The target was a DUF4129 domain-containing protein from Pseudonocardiaceae: MTRAGDPWAVARQARTLNEAHDAVGRLRPPPSGEMPVWLEFYRRSAAVYAEVAETDRGHHHEALYWAGREARMAEEIDSRIRSGARAD

The starting antibody Fv, numbered sequentially along each chain: VH: QVQLVESGGGVVRPGRSLRLSCAASGFTLSDYAMNWVRQAPGKGLEWVAYILPIGNLKYYRDSVKGRFTISRDDSKNTLYLQMNSLRTEDTAVYYCARLRTKEHPYVFLFFGMDVWGLGTTVTVSS VL: DIVMTQSPLSLSVTPGEPASISCRSSQSLLDGSGYIYLDWYLQKPGHSPQLLIYLVSNRYSGVPDRFSGSGSGTEYTLKISRVEAEDVGVYYCMQSYGSTLTFGQGTKLEIK

Structure prediction before any mutation:
């Protein structure tokens, strides 16, 4: 069996901004999700939008906005995880 | 005061590698989209790659994809271009250039390459 | 890739006279937020390129007001109202709309 249980398989196939929004939106964790779950979500969604920025040339700058936003959110969470491990 | 200085050019045979460096001064390199632009002898300008100020987002012209890698070292305020599997058509003066960007709601705006280095020459010949 | 086509490729102008350079793109450079990703650069002989105009019509800091840009859709124009000797060089349009950036082939400006 290929990675049939991989929830990101469809999102990685997105070629347009709308397809990315739809697929990423379906994978968004609930607000109560733990930080490691949100970190992975933001990292993977950033990658989806970065690929779409290359393939959806009519929405390149819009896709770059979303790739950057998701990457920044991932960095903020990662920083909080590391700071929490060292300080309270 | 704001300056970009390229180095690392040279003469190499096809199939070999070179690494170009671009030292930035007077500004923080990681705040901008940084570019490599090349110019073959007697020819026009050709964009090669850029790296964005956020994330590890990098984009390449098709002809160099898989062979060239753009990167930066924030601690040295330096941009790099690793060029592998060099071809004769890669022969050019290579410039680094600072591209102004702004995160504007729902677009990542590009609005001009305002600072350029003097270039470094790469010659790929048999 | 988005192809950028400049005309003329060479231009010889008497000092004090106007000059006009055209740039045509193979597709629209307008995004959904209303920005048009077309810049103009000058490369003076023996020098690195320098930015003149960004986003169609905005003069970069220090660029004289005799330089102006206009256009929309797939057609763009750089105008110099009164050419001076310091304006000699090669002019490039560039699109940054797509995931790849492309320059026009250049227009060489010379003084008669």
């Amino acid at each position: 069996m290929t990675r049939a249980g991989d929830p990101w398989a469809v999102a990685r196939q997105a070629r347009t901004l709308n397809e990315a929004h739809d697929a990423v939106g379906r994978l968004r964790p609930p607000p109560s999700g733990e930080m490691p779950v949100w970190l992975e979500f933001y990292r993977r969604s950033a990658a989806v939008y970065a690929e779409v920025a290359e393939t959806d040339r009519g929405h390149h700058h819009e896709a770059l906005y979303w790739a950057g936003r998701e990457a920044r959110m991932a960095e903020e969470i990662d920083s909080r995880i590391r700071s929490g491990a060292r300080a309270d | 005061q704001v300056q970009l200085v390229e180095s690392g050019g040279g003469v190499v045979r096809p199939g070999r590698s070179l690494r170009l460096s671009c030292a930035a001064s007077g500004f923080t390199l990681s705040d901008y989209a940084m570019n490599w632009v090349r110019q073959a002898p007697g020819k026009g300008l050709e964009w090669v790659a850029y790296i964005l100020p956020i994330g590890n987002l990098k984009y390449y012209r098709d002809s160099v994809k898989g062979r060239f890698t753009i990167s930066r070292d924030d601690s040295k305020n330096t941009l790099y271009l690793q060029m592998n599997s060099l071809r004769t058509e890669d022969t050019a003066v290579y410039y680094c250039a600072r591209l102004r960007t702004k995160e504007h709601p729902y677009v990542f705006l590009f609005f001009g390459m305002d600072v350029w280095g003097l270039g470094t020459t790469v010659t790929v010949s048999s | 890739d988005i192809v950028m086509t400049q005309s003329p490729l060479s231009l010889s102008v008497t000092p004090g006279e106007p000059a006009s350079i055209s740039c045509r793109s193979s597709q629209s450079l307008l995004d959904g937020s209303g920005y048009i990703y077309l810049d103009w650069y000058l490369q003076k002989p023996g020098h690195s390129p320098q930015l003149l105009i960004y986003l169609v019509s905005n003069r970069y800091s220090g660029v004289p007001d005799r330089f102006s840009g206009s256009g929309s859709g797939t057609e763009y124009t750089l105008k110099i109202s009164r050419v001076e000797a310091e304006d000699v060089g090669v002019y490039y349009c560039m699109q940054s709309y797509g995931s790849t950036l492309t320059f026009g082939q250049g227009t060489k400006l010379e003084i008669k």

All structures were modeled, and the effects on binding are estimates that no experiment has tested.

As a result of two heavy-chain swaps, Y to F at position 106 and F to S at position 110, predicted affinity was lost. Heavy Y106 had rested against target Y65 and W66, and heavy F110 against target H61 and L64. The mutant could not be placed reliably. Serine may have left too little hydrophobic surface, but neither swap was tested alone.

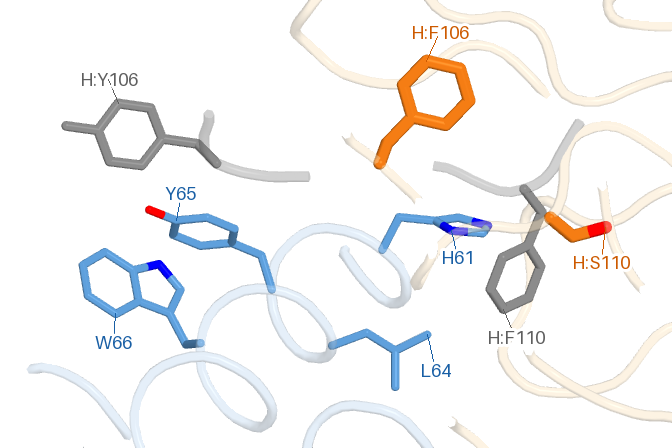
Heavy Y to F at position 106 and F to S at position 110, overlaid on the earlier pose, with old side chains gray, new ones orange and target H61, L64, Y65 and W66 blue. In every panel, a dashed line is a polar contact in that particular model; the discussion ignores those that don't recur across predictions.

There was reason to expect that P to F at heavy position 105, with S to R at light position 99, made binding weaker. Heavy P105 had grazed target Y65, and light S99 had lain against target H60. No dependable pose emerged, so a looser loop without proline or crowding by arginine remained conjecture.

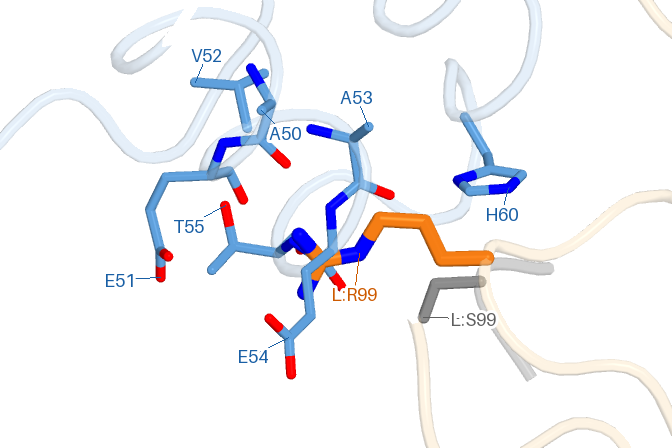
Light S to R at position 99, overlaid on the earlier pose near target E54 and H60.

The mutant with Y to G at heavy position 106 and Y to T at light position 97 gained greatly in predicted affinity and became the working design. Heavy 106 gave up its packing on target Y65 and W66, and light 97 its hydrogen bonds to target G58 and H61. In exchange, light Q27 hydrogen-bonded to target R57, light G32 paired backbones with target G58, and light S33 met target E62. One or both smaller residues may have let the first light-chain loop settle closer.

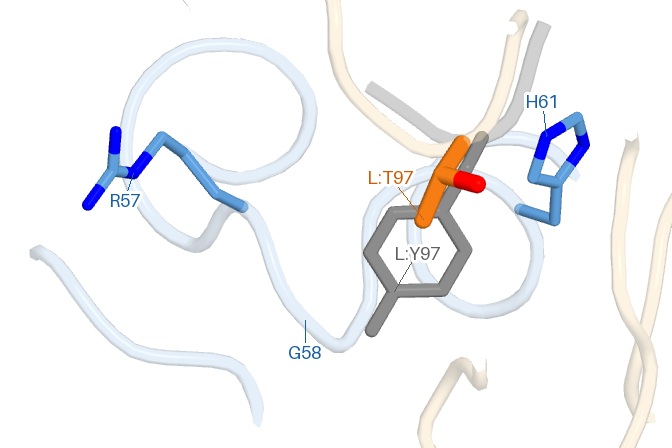
Light Y to T at position 97, with target R57, G58 and H61.

For modeled binding, the light-chain pair of S to T at position 33 and S to Q at position 96 was strongly detrimental. Light 33 still touched target E62, and the backbone of light 96 still bonded to target H61, so the contacts did not explain the loss.

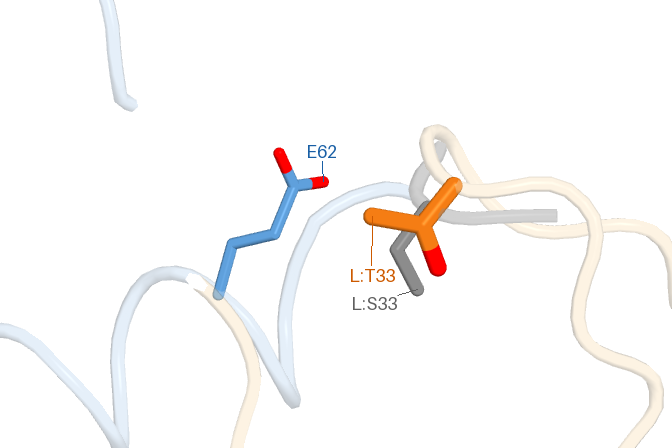
Light S to T at position 33, beside target E62.

As a result of T to Y at light position 97 and G to D at light position 98, computed affinity fell. Both positions had skimmed target R57 and H60, but the binder shifted, leaving them near target P30. Light Q27 and G32 lost their hydrogen bonds, and heavy L57 left target A67, which probably contributed to the decline.

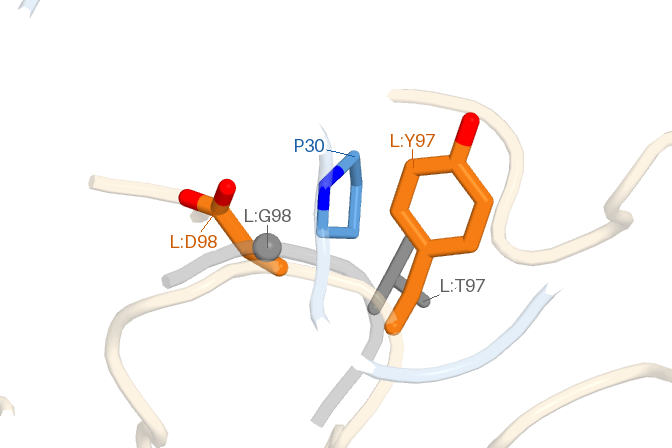
Light T to Y at position 97 and G to D at position 98 near target P30, with the old binder overlaid on the new pose.

There was reason to expect that L to K at heavy position 57, with T to Y at light position 97, made binding much weaker. Heavy L57 had covered target A67, whereas light T97 had made only glancing contacts. A charged lysine plausibly suited that nonpolar spot poorly, though the mutant gave no trustworthy pose to check.

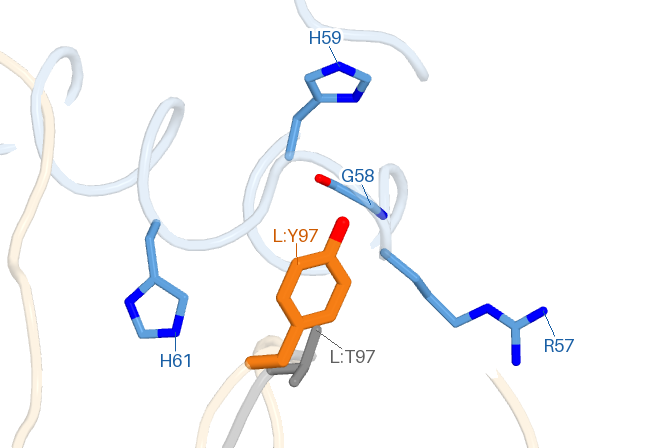
Light T to Y at position 97, overlaid on the earlier pose near target R57, G58, H59 and H61.

The mutant with G to I at light position 32 and T to F at light position 97 lost much of its predicted affinity. Its placement was uncertain. Light G32 had shared a backbone hydrogen bond with target G58, perhaps using a conformation easy for glycine and difficult for branched isoleucine.

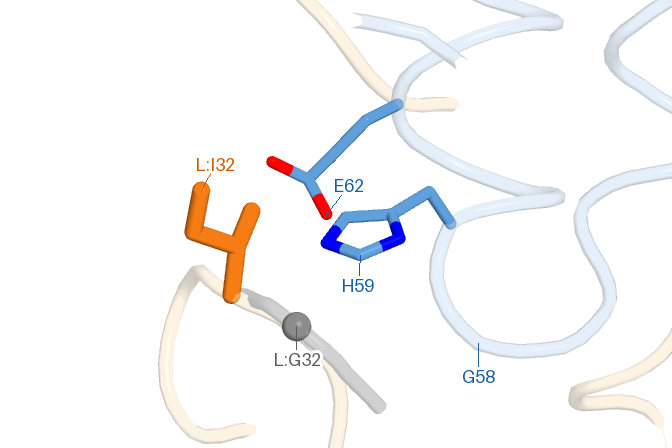
Light G to I at position 32, overlaid on the earlier pose near target G58, H59 and E62.

For predicted binding, F to L at heavy position 108 was beneficial, and it entered the working design. Leucine kept both backbone hydrogen bonds to target H61 and the packing against target L64 and Y65, while neighboring heavy V107 gained contact with target E62. The smaller hydrophobic side chain apparently fitted this stretch of helix better.

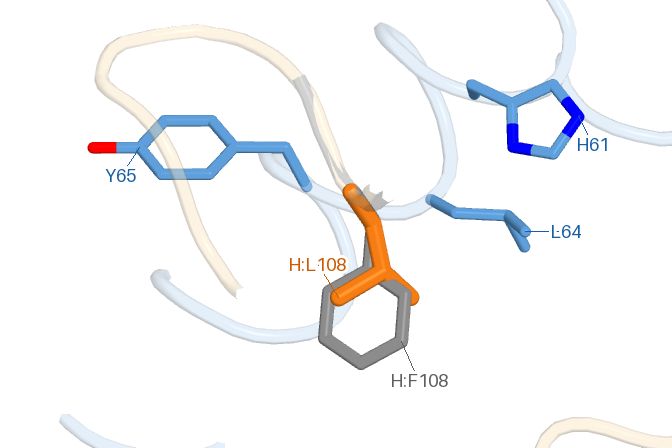
Heavy F to L at position 108, with target H61, L64 and Y65.

As a result of I to N at heavy position 54 and L to T at heavy position 108, modeled affinity dropped sharply. Heavy I54 had leaned on target G68 and R72, and heavy L108 on target L64 and Y65. No reliable pose was found, but both swaps introduced polar groups where hydrophobic packing had likely been useful.

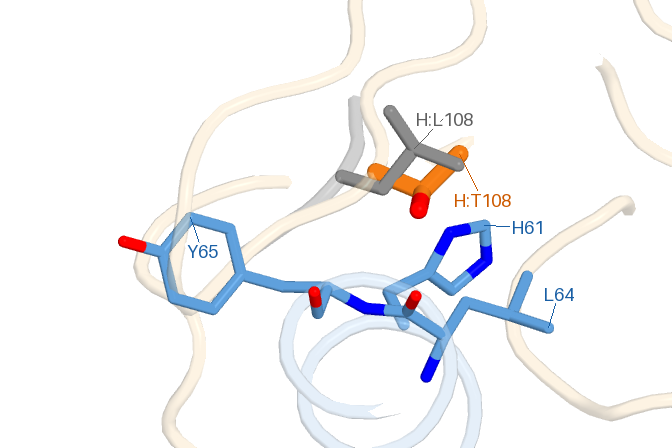
Heavy L to T at position 108, overlaid on the earlier pose near target H61, L64 and Y65.

There was reason to expect that Y to K at heavy position 59, with S to N at light position 33, weakened binding. The tyrosine had hydrogen-bonded to the backbone of target A50 and lain across target A53, E54, H60 and L64. Lysine reached only E54, forming a salt bridge while heavy K65 lost its own to that residue. Hydrogen bonds from heavy Y50 to target H60 and from light 33 to target E62 also vanished. One new charge pair seemingly could not repay these losses.

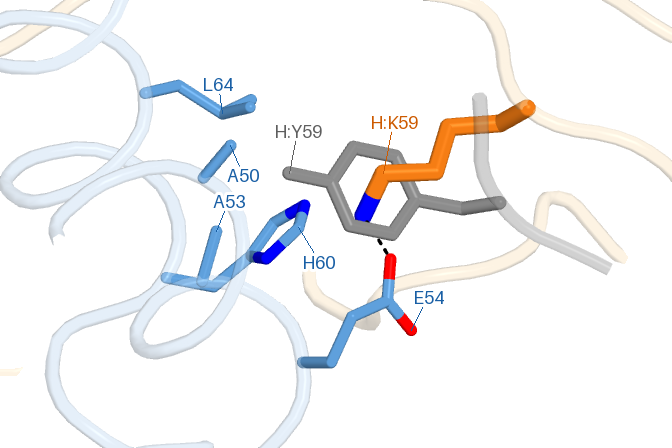
Heavy Y to K at position 59, with target A50, A53, E54, H60 and L64.

The mutant with A to V at heavy position 33 and G to D at light position 98 gained predicted affinity and became the working design. Where glycine had only brushed target R57, light D98 formed a salt bridge with it. Heavy 33 had no steady target contact before or after, though heavy I54 now also reached target A71 and E75. The charge pair was an appealing explanation, but valine might have helped indirectly.

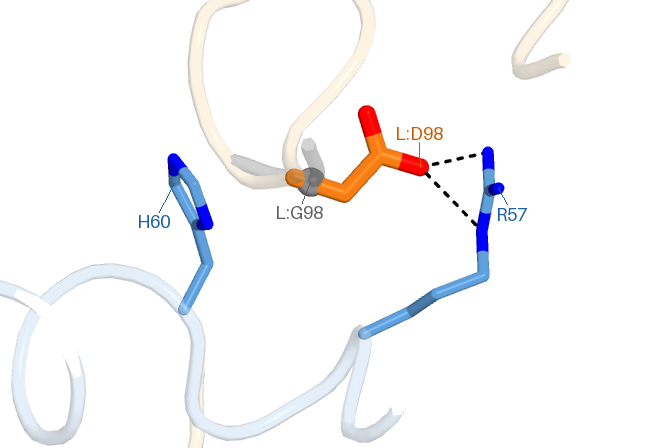
Light G to D at position 98, with target R57 and H60.

For computed binding, T to Y at light position 97 alone was about neutral, and threonine stayed. Tyrosine rested on target R57 and G58, replacing faint contacts to no evident advantage. Its tolerance here cautioned against blaming it alone for the earlier paired losses.

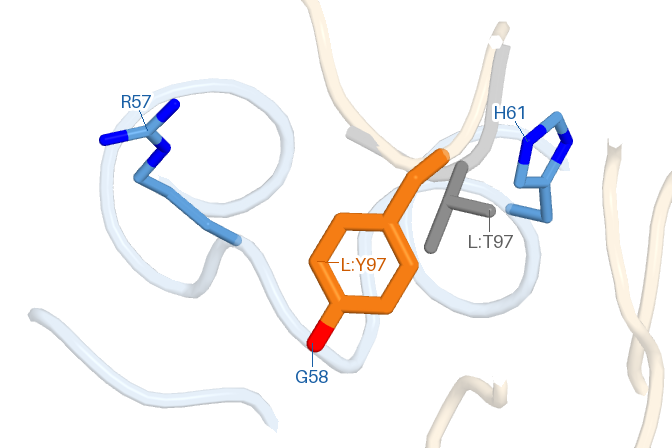
Light T to Y at position 97, with target R57, G58 and H61.

As a result of V to H at heavy position 107 and L to Y at heavy position 108, much predicted affinity was lost. Heavy 107 kept its contact with target E62 but left target H61, and light S33 lost its hydrogen bond to target E62. Heavy Y108 retained leucine's contacts. The bulkier, more polar pair may have disturbed the local fit.

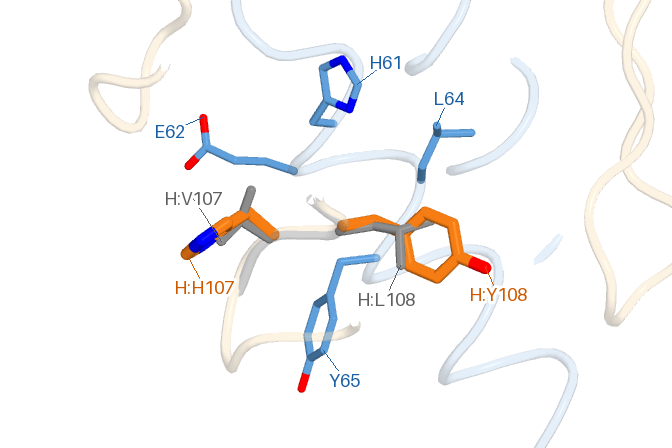
Heavy V to H at position 107 and L to Y at position 108, with target H61, E62, L64 and Y65.

There was reason to expect that Y to E at heavy position 59 made binding weaker. The hydrogen bond to target A50 disappeared, as did the ring's packing on target A53, E54 and L64. Glutamate also brought a negative charge close to target E54, probably adding repulsion.

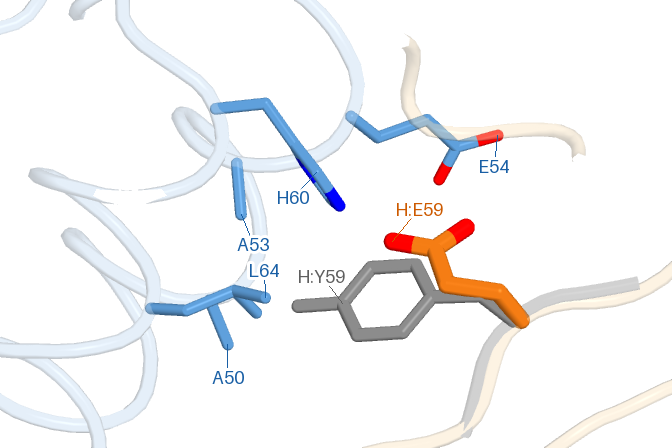
Heavy Y to E at position 59, with target A50, A53, E54, H60 and L64.

The mutant with S to K at light position 99 roughly kept its predicted affinity and was not carried forward. Lysine preserved serine's contacts with target E54 and H60 and added a salt bridge to E54, but it also approached the positive target R57. Attraction and repulsion may have canceled.

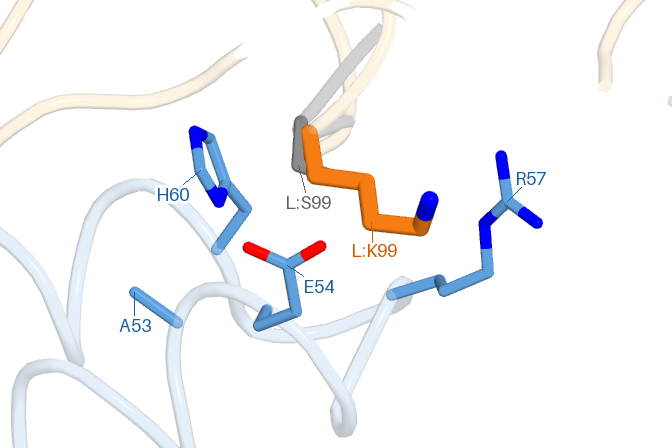
Light S to K at position 99, with target A53, E54, R57 and H60.

The best design carried heavy V33, G106 and L108 with light T97 and D98, and was predicted to bind far better than the start, through a confidently modeled interface: VH: QVQLVESGGGVVRPGRSLRLSCAASGFTLSDYVMNWVRQAPGKGLEWVAYILPIGNLKYYRDSVKGRFTISRDDSKNTLYLQMNSLRTEDTAVYYCARLRTKEHPGVLLFFGMDVWGLGTTVTVSS VL: DIVMTQSPLSLSVTPGEPASISCRSSQSLLDGSGYIYLDWYLQKPGHSPQLLIYLVSNRYSGVPDRFSGSGSGTEYTLKISRVEAEDVGVYYCMQSTDSTLTFGQGTKLEIK

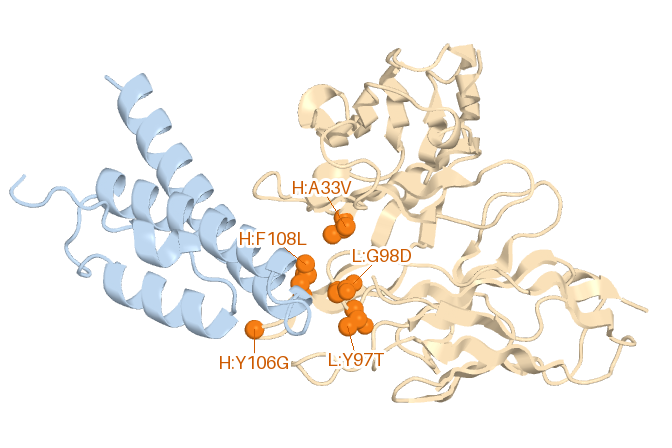
The final complex, with the target pale blue, the binder pale orange and side chains that differ from the start as orange spheres.

Overall, the predictions favored hydrophobic heavy-chain side chains against the target's helices: L52, I54, L57, V107, F110 and, at 108, leucine over phenylalanine. They favored tyrosine at heavy 59, which supplied both a ring and a hydrogen bond. Around target residues 57 to 62, the preferred designs had small residues at heavy 106 and light 32, 33 and 96, with the backbones of heavy L108 and light S96 holding target H61. Complementary charges completed the interface: light D98 with target R57, heavy K65 with target E54, and heavy E103 with target R72.

The predictions argued against a negative charge at heavy 59. On the less certain evidence of paired swaps, they also disfavored lysine there, polar replacements at the hydrophobic positions, and added bulk at light 32, 33 and 96. Extra contacts from tyrosine at light 97 or lysine at light 99 brought no expected benefit.